Student: The target is the Domain of unknown function DB domain-containing protein from Tylenchina.

Target sequence: MNIKRYFTVISLFLFVLNIKQVFGQHQLFPLFLQPPEPQFQSLPQKQPNGHTPNEKLKMCCATLNEADADCKNRFCDFSALSSNNVLFFLSTCNGRGPTVGQMWDCASTRADHSGCCSALGVQSGCMTYCETTNGVPTDYFRYLFCLHDFNKIRECFMYHLIDQPNLKGEL

Starting minibinder: SNMTREEQAAELKRLLEQILAIQLDQFEVKELEPIAAGVSPAILAELQEEYAELEAEYDVVEAKVIKLEAEMRQ

Predicted starting complex, target first:
Amino acid sequence: MNIKRYFTVISLFLFVLNIKQVFGQHQLFPLFLQPPEPQFQSLPQKQPNGHTPNEKLKMCCATLNEADADCKNRFCDFSALSSNNVLFFLSTCNGRGPTVGQMWDCASTRADHSGCCSALGVQSGCMTYCETTNGVPTDYFRYLFCLHDFNKIRECFMYHLIDQPNLKGEL
Amino acid sequence: SNMTREEQAAELKRLLEQILAIQLDQFEVKELEPIAAGVSPAILAELQEEYAELEAEYDVVEAKVIKLEAEMRQ
């Protein structure tokens, strides 16, 4: 946090507290007026006769003959595509032909995840990574702030693949 | 320029981390502006100036990302 902004935040906080003291006790944001946040269980359960979401991702990636083999081996795994690791993925694999775009298509299945993402509270500026029927933005550096919501988006990708085929039709 | 592929990837990661830091700061400023507007025009003006500074910093780093990515594709 910038030091100017730190003092600005403190000043606004103290001012709002002083208003509360003058006009009585009141919450700055009454959470009890908000509906409960819906919970999605992150349960990539194996279907009785189908593959897990992670298996479906790996199977889709295996069809990517133009994508870099090292990148597929390292990052075609939903545990490797996390908020803590995605910058490493982008910086390592960007510039290796169609690798990043093709791997992202396998992860998202090019499906519309807008409903799931909205339910998990993905911010509106990041919904372009949820509605993926036409792919995701190629100017990815404009959207790095979406790392805050990245694990929610990933959960929606995995949730979709529990009972849906991957991009290549594999169940 | 004279960077290996590994050095280019490391530099790109560093620049992306800078962009992320700027974007998070921009996000925070935009969350504070409506609050400041209800409290003090002077505080709001300081936030707006800070946002403009962040935009200038973003433009500088973005240009470096675009240049580095072009070099990596050669």

Tutor: Every structure and outcome here is a computed prediction, with no lab measurement behind it.

Student: The first variant changes the binder with A9→E, D25→E and E69→Q. How does it compare with the start?

Tutor: It is predicted to be damaging, so the starting design remains the reference, the best design so far. There, binder A9 grazes target S91 and T92, D25 forms a salt bridge with target R5, and E69 hydrogen-bonds to target N94 and Y140. The substitutions respectively add a charge, lengthen an acid and remove a charge. The variant has no reliable modelled pose, and none of the three can be singled out.

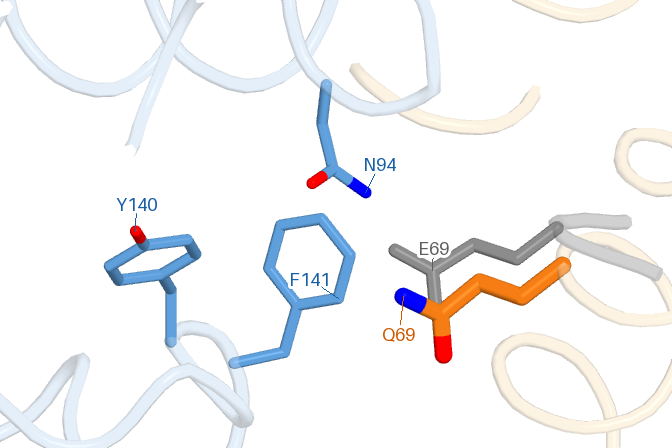
Binder E69→Q beside target N94, Y140 and F141, with the old side chain gray, the new one orange and target residues blue. Throughout, dashed lines are the polar contacts of just the one model drawn; the discussion ignores those that don't recur across predictions.

Student: What about I19→V alone?

Tutor: Predicted affinity is far lower, and I19 stays. This isoleucine in the binder's first helix rests against target F141 and L144. Valine is also hydrophobic and branched, but one carbon smaller. Its contacts are uncertain, though the likely lesson is that this hydrophobic patch needs the full reach of isoleucine.

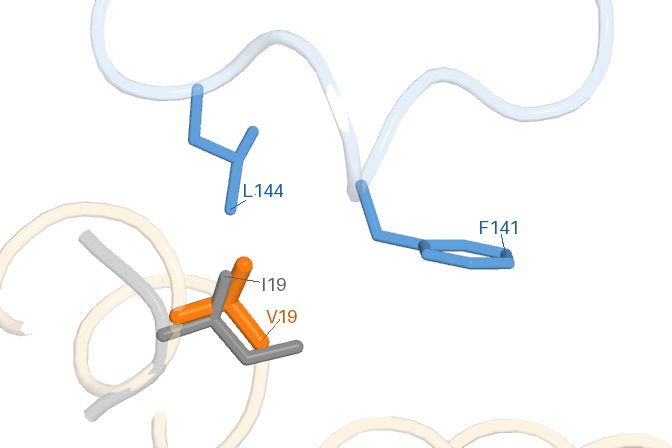
I19→V, overlaid on the reference pose, with target F141 and L144.

Student: How does E69→T fare?

Tutor: It is predicted to be advantageous, and this variant becomes the reference. In the binder's second helix, E69 hydrogen-bonds to target N94 and Y140 and also lies against that tyrosine. Threonine keeps only the bond to N94. Losing contacts does not in itself explain a gain, but a shorter polar side chain may fit here more easily, with less flexibility to give up on binding.

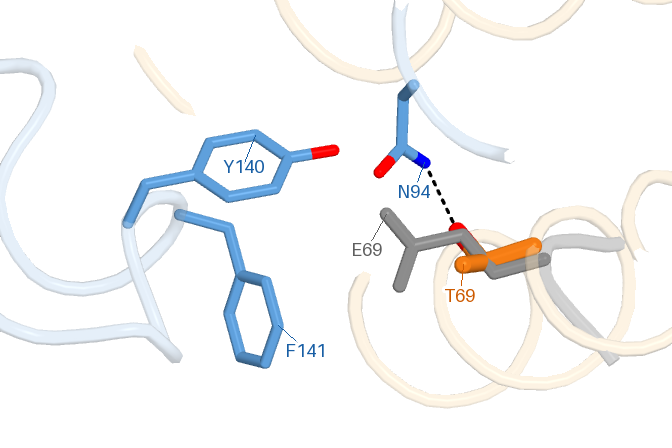
E69→T near target N94, Y140 and F141.

Student: And if the binder takes L12→N, I43→V and E50→V together?

Tutor: The combination is predicted to be severely damaging and is dropped. In the reference, binder L12 sits against target S91 and N94. On the second helix, I43 meets the target's own L12, and E50 forms a salt bridge with target R5. The variant makes one hydrophobic residue polar, shortens another and removes the acid. Any of these could contribute, and there is no dependable pose to help separate them.

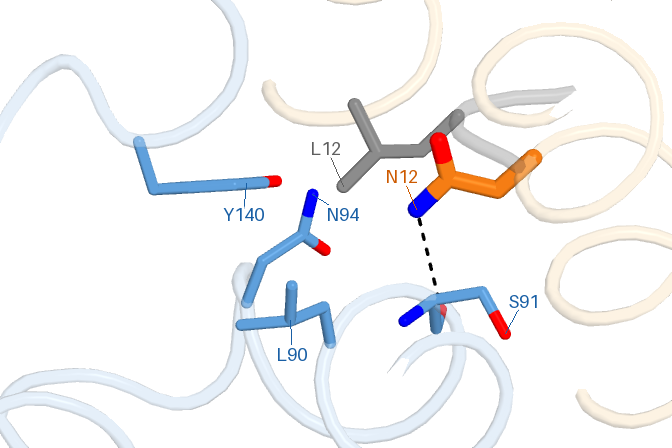
Binder L12→N with target L90, S91, N94 and Y140.

Student: What happens with just L12→G in the binder?

Tutor: Predicted affinity is much lower, so the leucine is retained. Glycine has no side chain to cover target S91 and N94, and its flexible backbone tends to destabilize helices. The variant cannot be placed confidently, so the cause could be lost packing, a weaker first helix or both. It does show that changing this position alone can be costly.

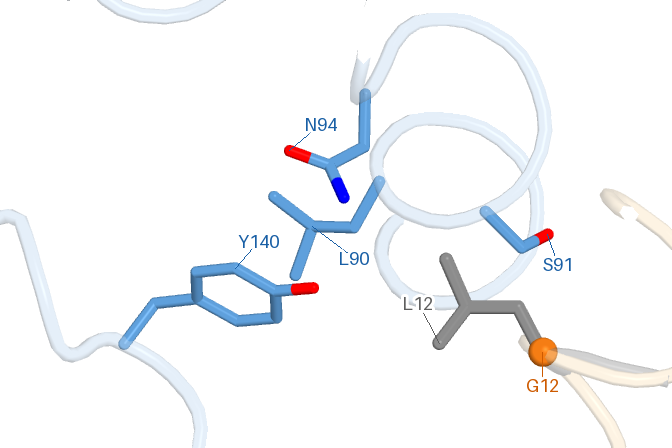
Binder L12→G, laid onto the reference pose, near target L90, S91, N94 and Y140.

Student: Next come L12→I, Q23→P and I43→N in the binder. What is the result?

Tutor: They are predicted to be highly damaging, and the reference stands. Binder Q23 hydrogen-bonds to the backbone of target F141, R142, L144 and F145, and leans on F145. A glutamine amide can both donate and accept hydrogen bonds, which suits exposed backbone. Proline cannot replace those bonds and may kink the first helix. That makes it a suspect, but isoleucine also reshapes the side chain facing target S91, and asparagine puts a polar group where the binder meets target L12. No trustworthy pose emerges, and the blame cannot be divided.

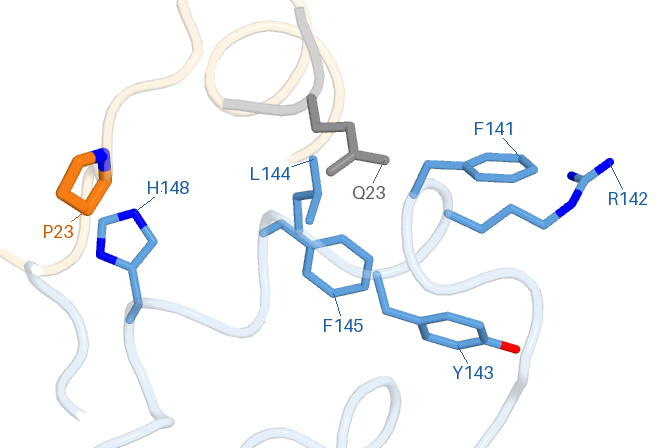
Q23→P, superimposed on the reference pose, with target F141, R142, Y143, L144, F145 and H148.

Student: What do I19→A, L20→W and L24→N do?

Tutor: They leave predicted affinity far lower, and none is kept. All three lie on the binder's first helix, where I19 contacts target F141 and L144, L20 contacts target L144, and L24 contacts target H148. Alanine shortens position 19 even more than valine does, so it plausibly contributes. Tryptophan could also crowd the site, and asparagine gives up hydrophobic surface. With the variant's placement uncertain, these remain inferences.

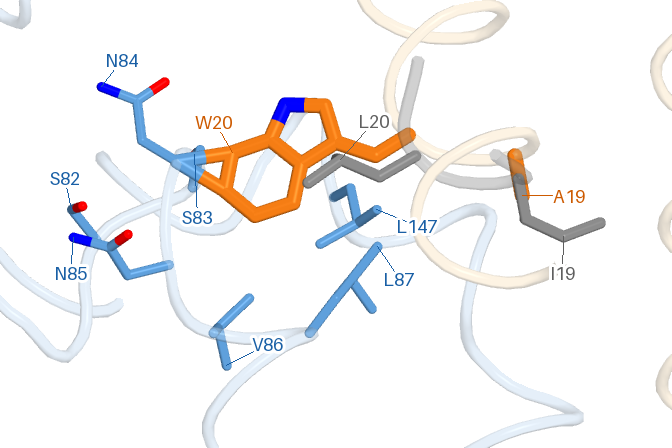
L20→W and I19→A, shown with target S82 through L87 and L147.

Student: How about K13→L?

Tutor: Predicted affinity is higher, making this the new reference. Binder K13, on the first helix, lies against target F88 and S91 without forming a salt bridge. Leucine keeps the contact with F88 and exchanges S91 for target L87. It probably suits these two nonpolar neighbours because it supplies hydrocarbon surface without bringing an unpaired charge.

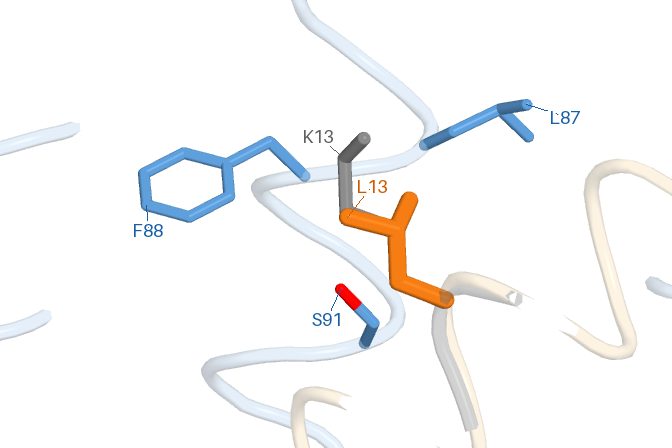
K13→L beside target L87, F88 and S91.

Student: Back at binder position 69, what does T69→D do?

Tutor: It is predicted to be tolerated, with no clear change, so the reference keeps threonine. Aspartate preserves the hydrogen bond to target N94 and adds one to target Y140. An extra bond need not help, perhaps because a charged group pays to shed its water. Both short polar residues fare similarly, which fits the idea that length matters more than charge here.

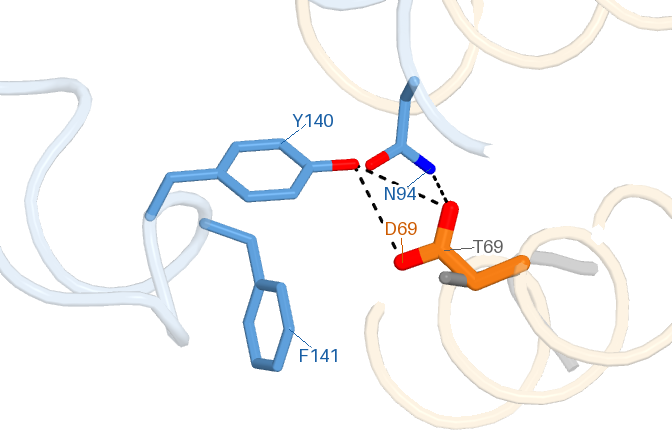
T69→D with target N94, Y140 and F141.

Student: And E33→Q?

Tutor: Predicted affinity is about the same, and the reference is unchanged. Neither glutamate nor glutamine at this position on the binder's first helix makes a lasting contact with the target. Removing the charge while keeping the size apparently leaves the interface undisturbed.

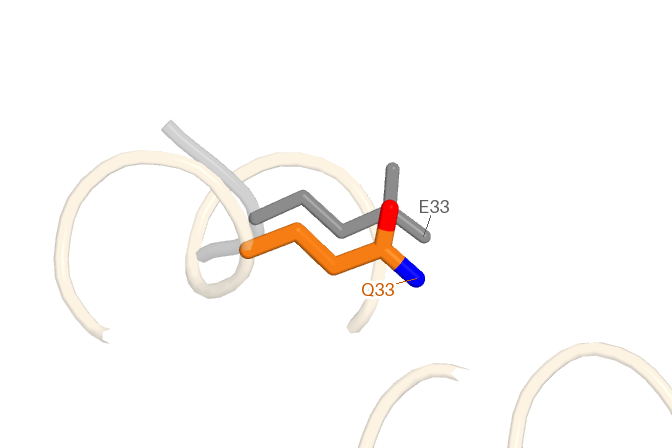
E33→Q, with no target residue close enough to be drawn.

Student: What is the effect of E62→S?

Tutor: The substitution is predicted to be tolerated, but it offers no clear gain and is not adopted. Binder E62, on the second helix, touches target F141 and forms a salt bridge with target R142. Serine still touches F141 but loses the bridge. That charge pair seems to contribute little, as is common when water can compete for both partners.

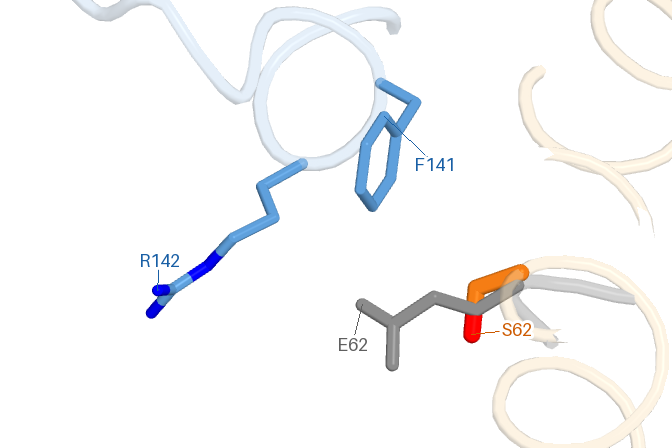
E62→S next to target F141 and R142.

Student: Suppose F27→A is combined with E33→Q and T69→D?

Tutor: Together they are predicted to be advantageous, and all three enter the reference. Binder F27, on the first helix, only brushes target Q123, and alanine makes no consistent contact. Position 33 still has no steady partner, while D69 hydrogen-bonds to target N94 as threonine does. Elsewhere, binder E50 gains a hydrogen bond to target N2, and binder L12 loses its contact with target N94.

Since E33→Q and T69→D are each neutral alone, removing a bulky, little-used ring may be what helps. However, F27→A is not tested alone, so the gain could depend on the combination, and the local contacts do not explain it.

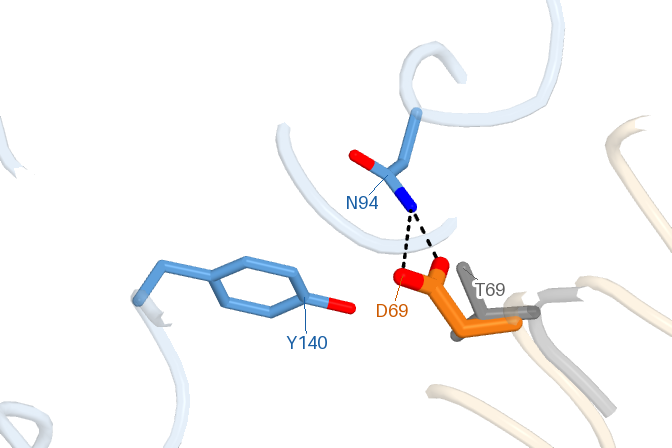
T69→D near target N94 and Y140.

Student: What comes of P34→D?

Tutor: Predicted affinity is essentially unchanged, so proline stays. Neither residue holds a contact with the target from this part of the binder's first helix, although binder I43 picks up one with target S11. Replacing a helical proline can alter backbone geometry, but any such adjustment brings no evident benefit here.

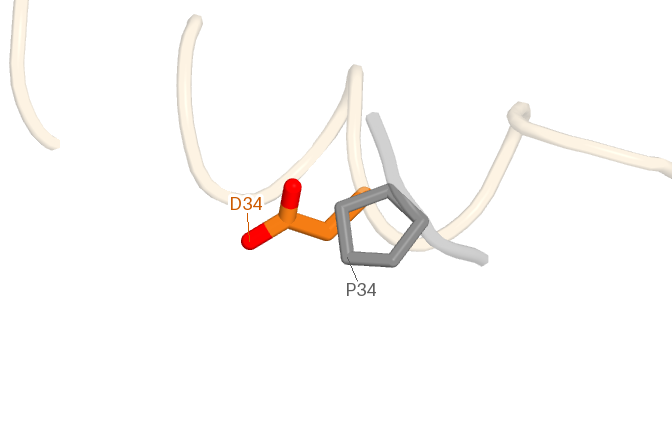
P34→D, with no target residue near enough to show.

Student: How does the binder respond to L16→R?

Tutor: That is predicted to be very damaging, and leucine is kept. Binder L16 nestles against target Y140 and L144, on the same face of the first helix as I19 and L20. Arginine would bring a longer, charged side chain into largely nonpolar surroundings. The variant has no convincing pose, but crowding or burial of that charge is a reasonable explanation.

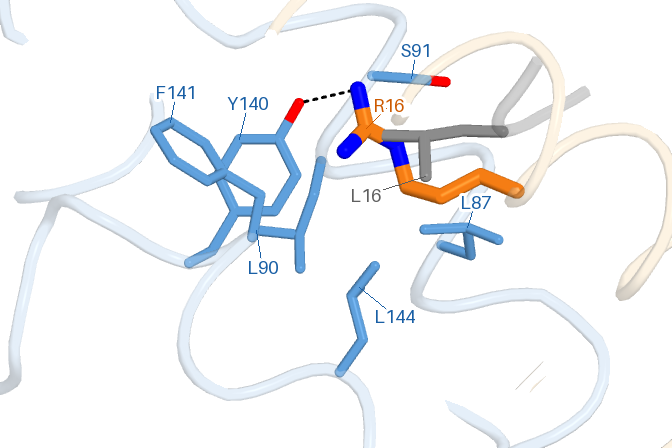
L16→R among target L87, L90, S91, Y140, F141 and L144.

Student: And A9→P?

Tutor: It is predicted to be tolerated, with too little difference to replace the reference. Like alanine, proline at binder position 9 only skims target S91 and T92. Proline often disrupts helices, but this site is early in the first helix and at the edge of the interface, where some distortion may matter little.

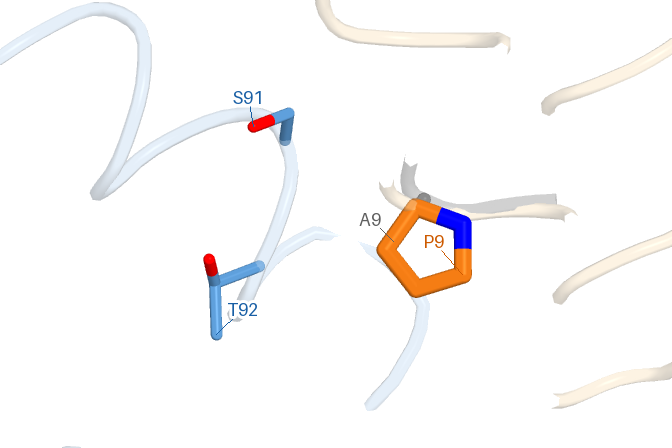
A9→P beside target S91 and T92.

Student: Which design is best overall?

Tutor: It is the reference carrying K13→L, F27→A, E33→Q and E69→D, the last reached by way of threonine. Its predicted affinity is far higher than that of the starting design, and its interface is modelled with confidence.

Final sequence: SNMTREEQAAELLRLLEQILAIQLDQAEVKELQPIAAGVSPAILAELQEEYAELEAEYDVVEAKVIKLDAEMRQ

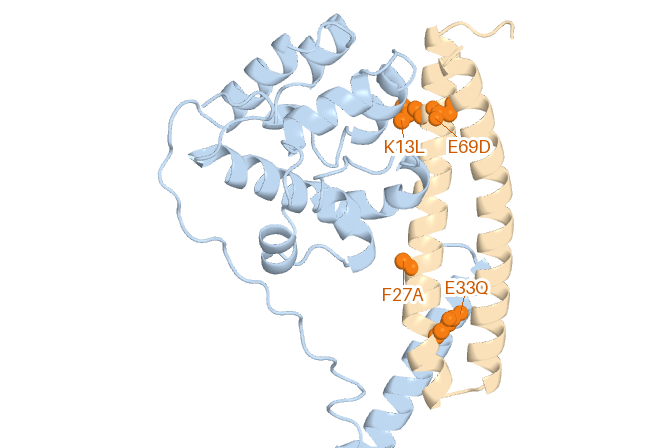
The whole final complex, with the target pale blue, the binder pale orange and side chains that differ from the start as orange spheres.

Student: So what does this target want from a binder?

Tutor: The predictions favor a hydrophobic face on the first helix. Binder L12 covers target S91, L13 meets target L87 and F88, and binder L16, I19 and L20 gather around target L144. Single substitutions support leucine at 12, 13 and 16 and isoleucine at 19. Next to this face, binder Q23 offers an amide to the target backbone, though it and L20 are changed only in combinations.

Further along, the modelled interface places the binder acids D25, E28 and E50 around target R5, and the binder's nonpolar L32, A36, V39, I43 and L47 along target T8, V9, L12 and F15. Their individual importance is untested. At binder position 69, the predictions favor a short polar residue, threonine or aspartate, that hydrogen-bonds to target N94.

Binder positions 9, 33, 34 and 62 accept the substitutions tried, and position 27 does not appear to need its ring. The changes to avoid are shrinking the binder's L12 or I19, putting arginine at 16 and, on less direct evidence, replacing Q23 with proline or making the hydrophobic contacts polar.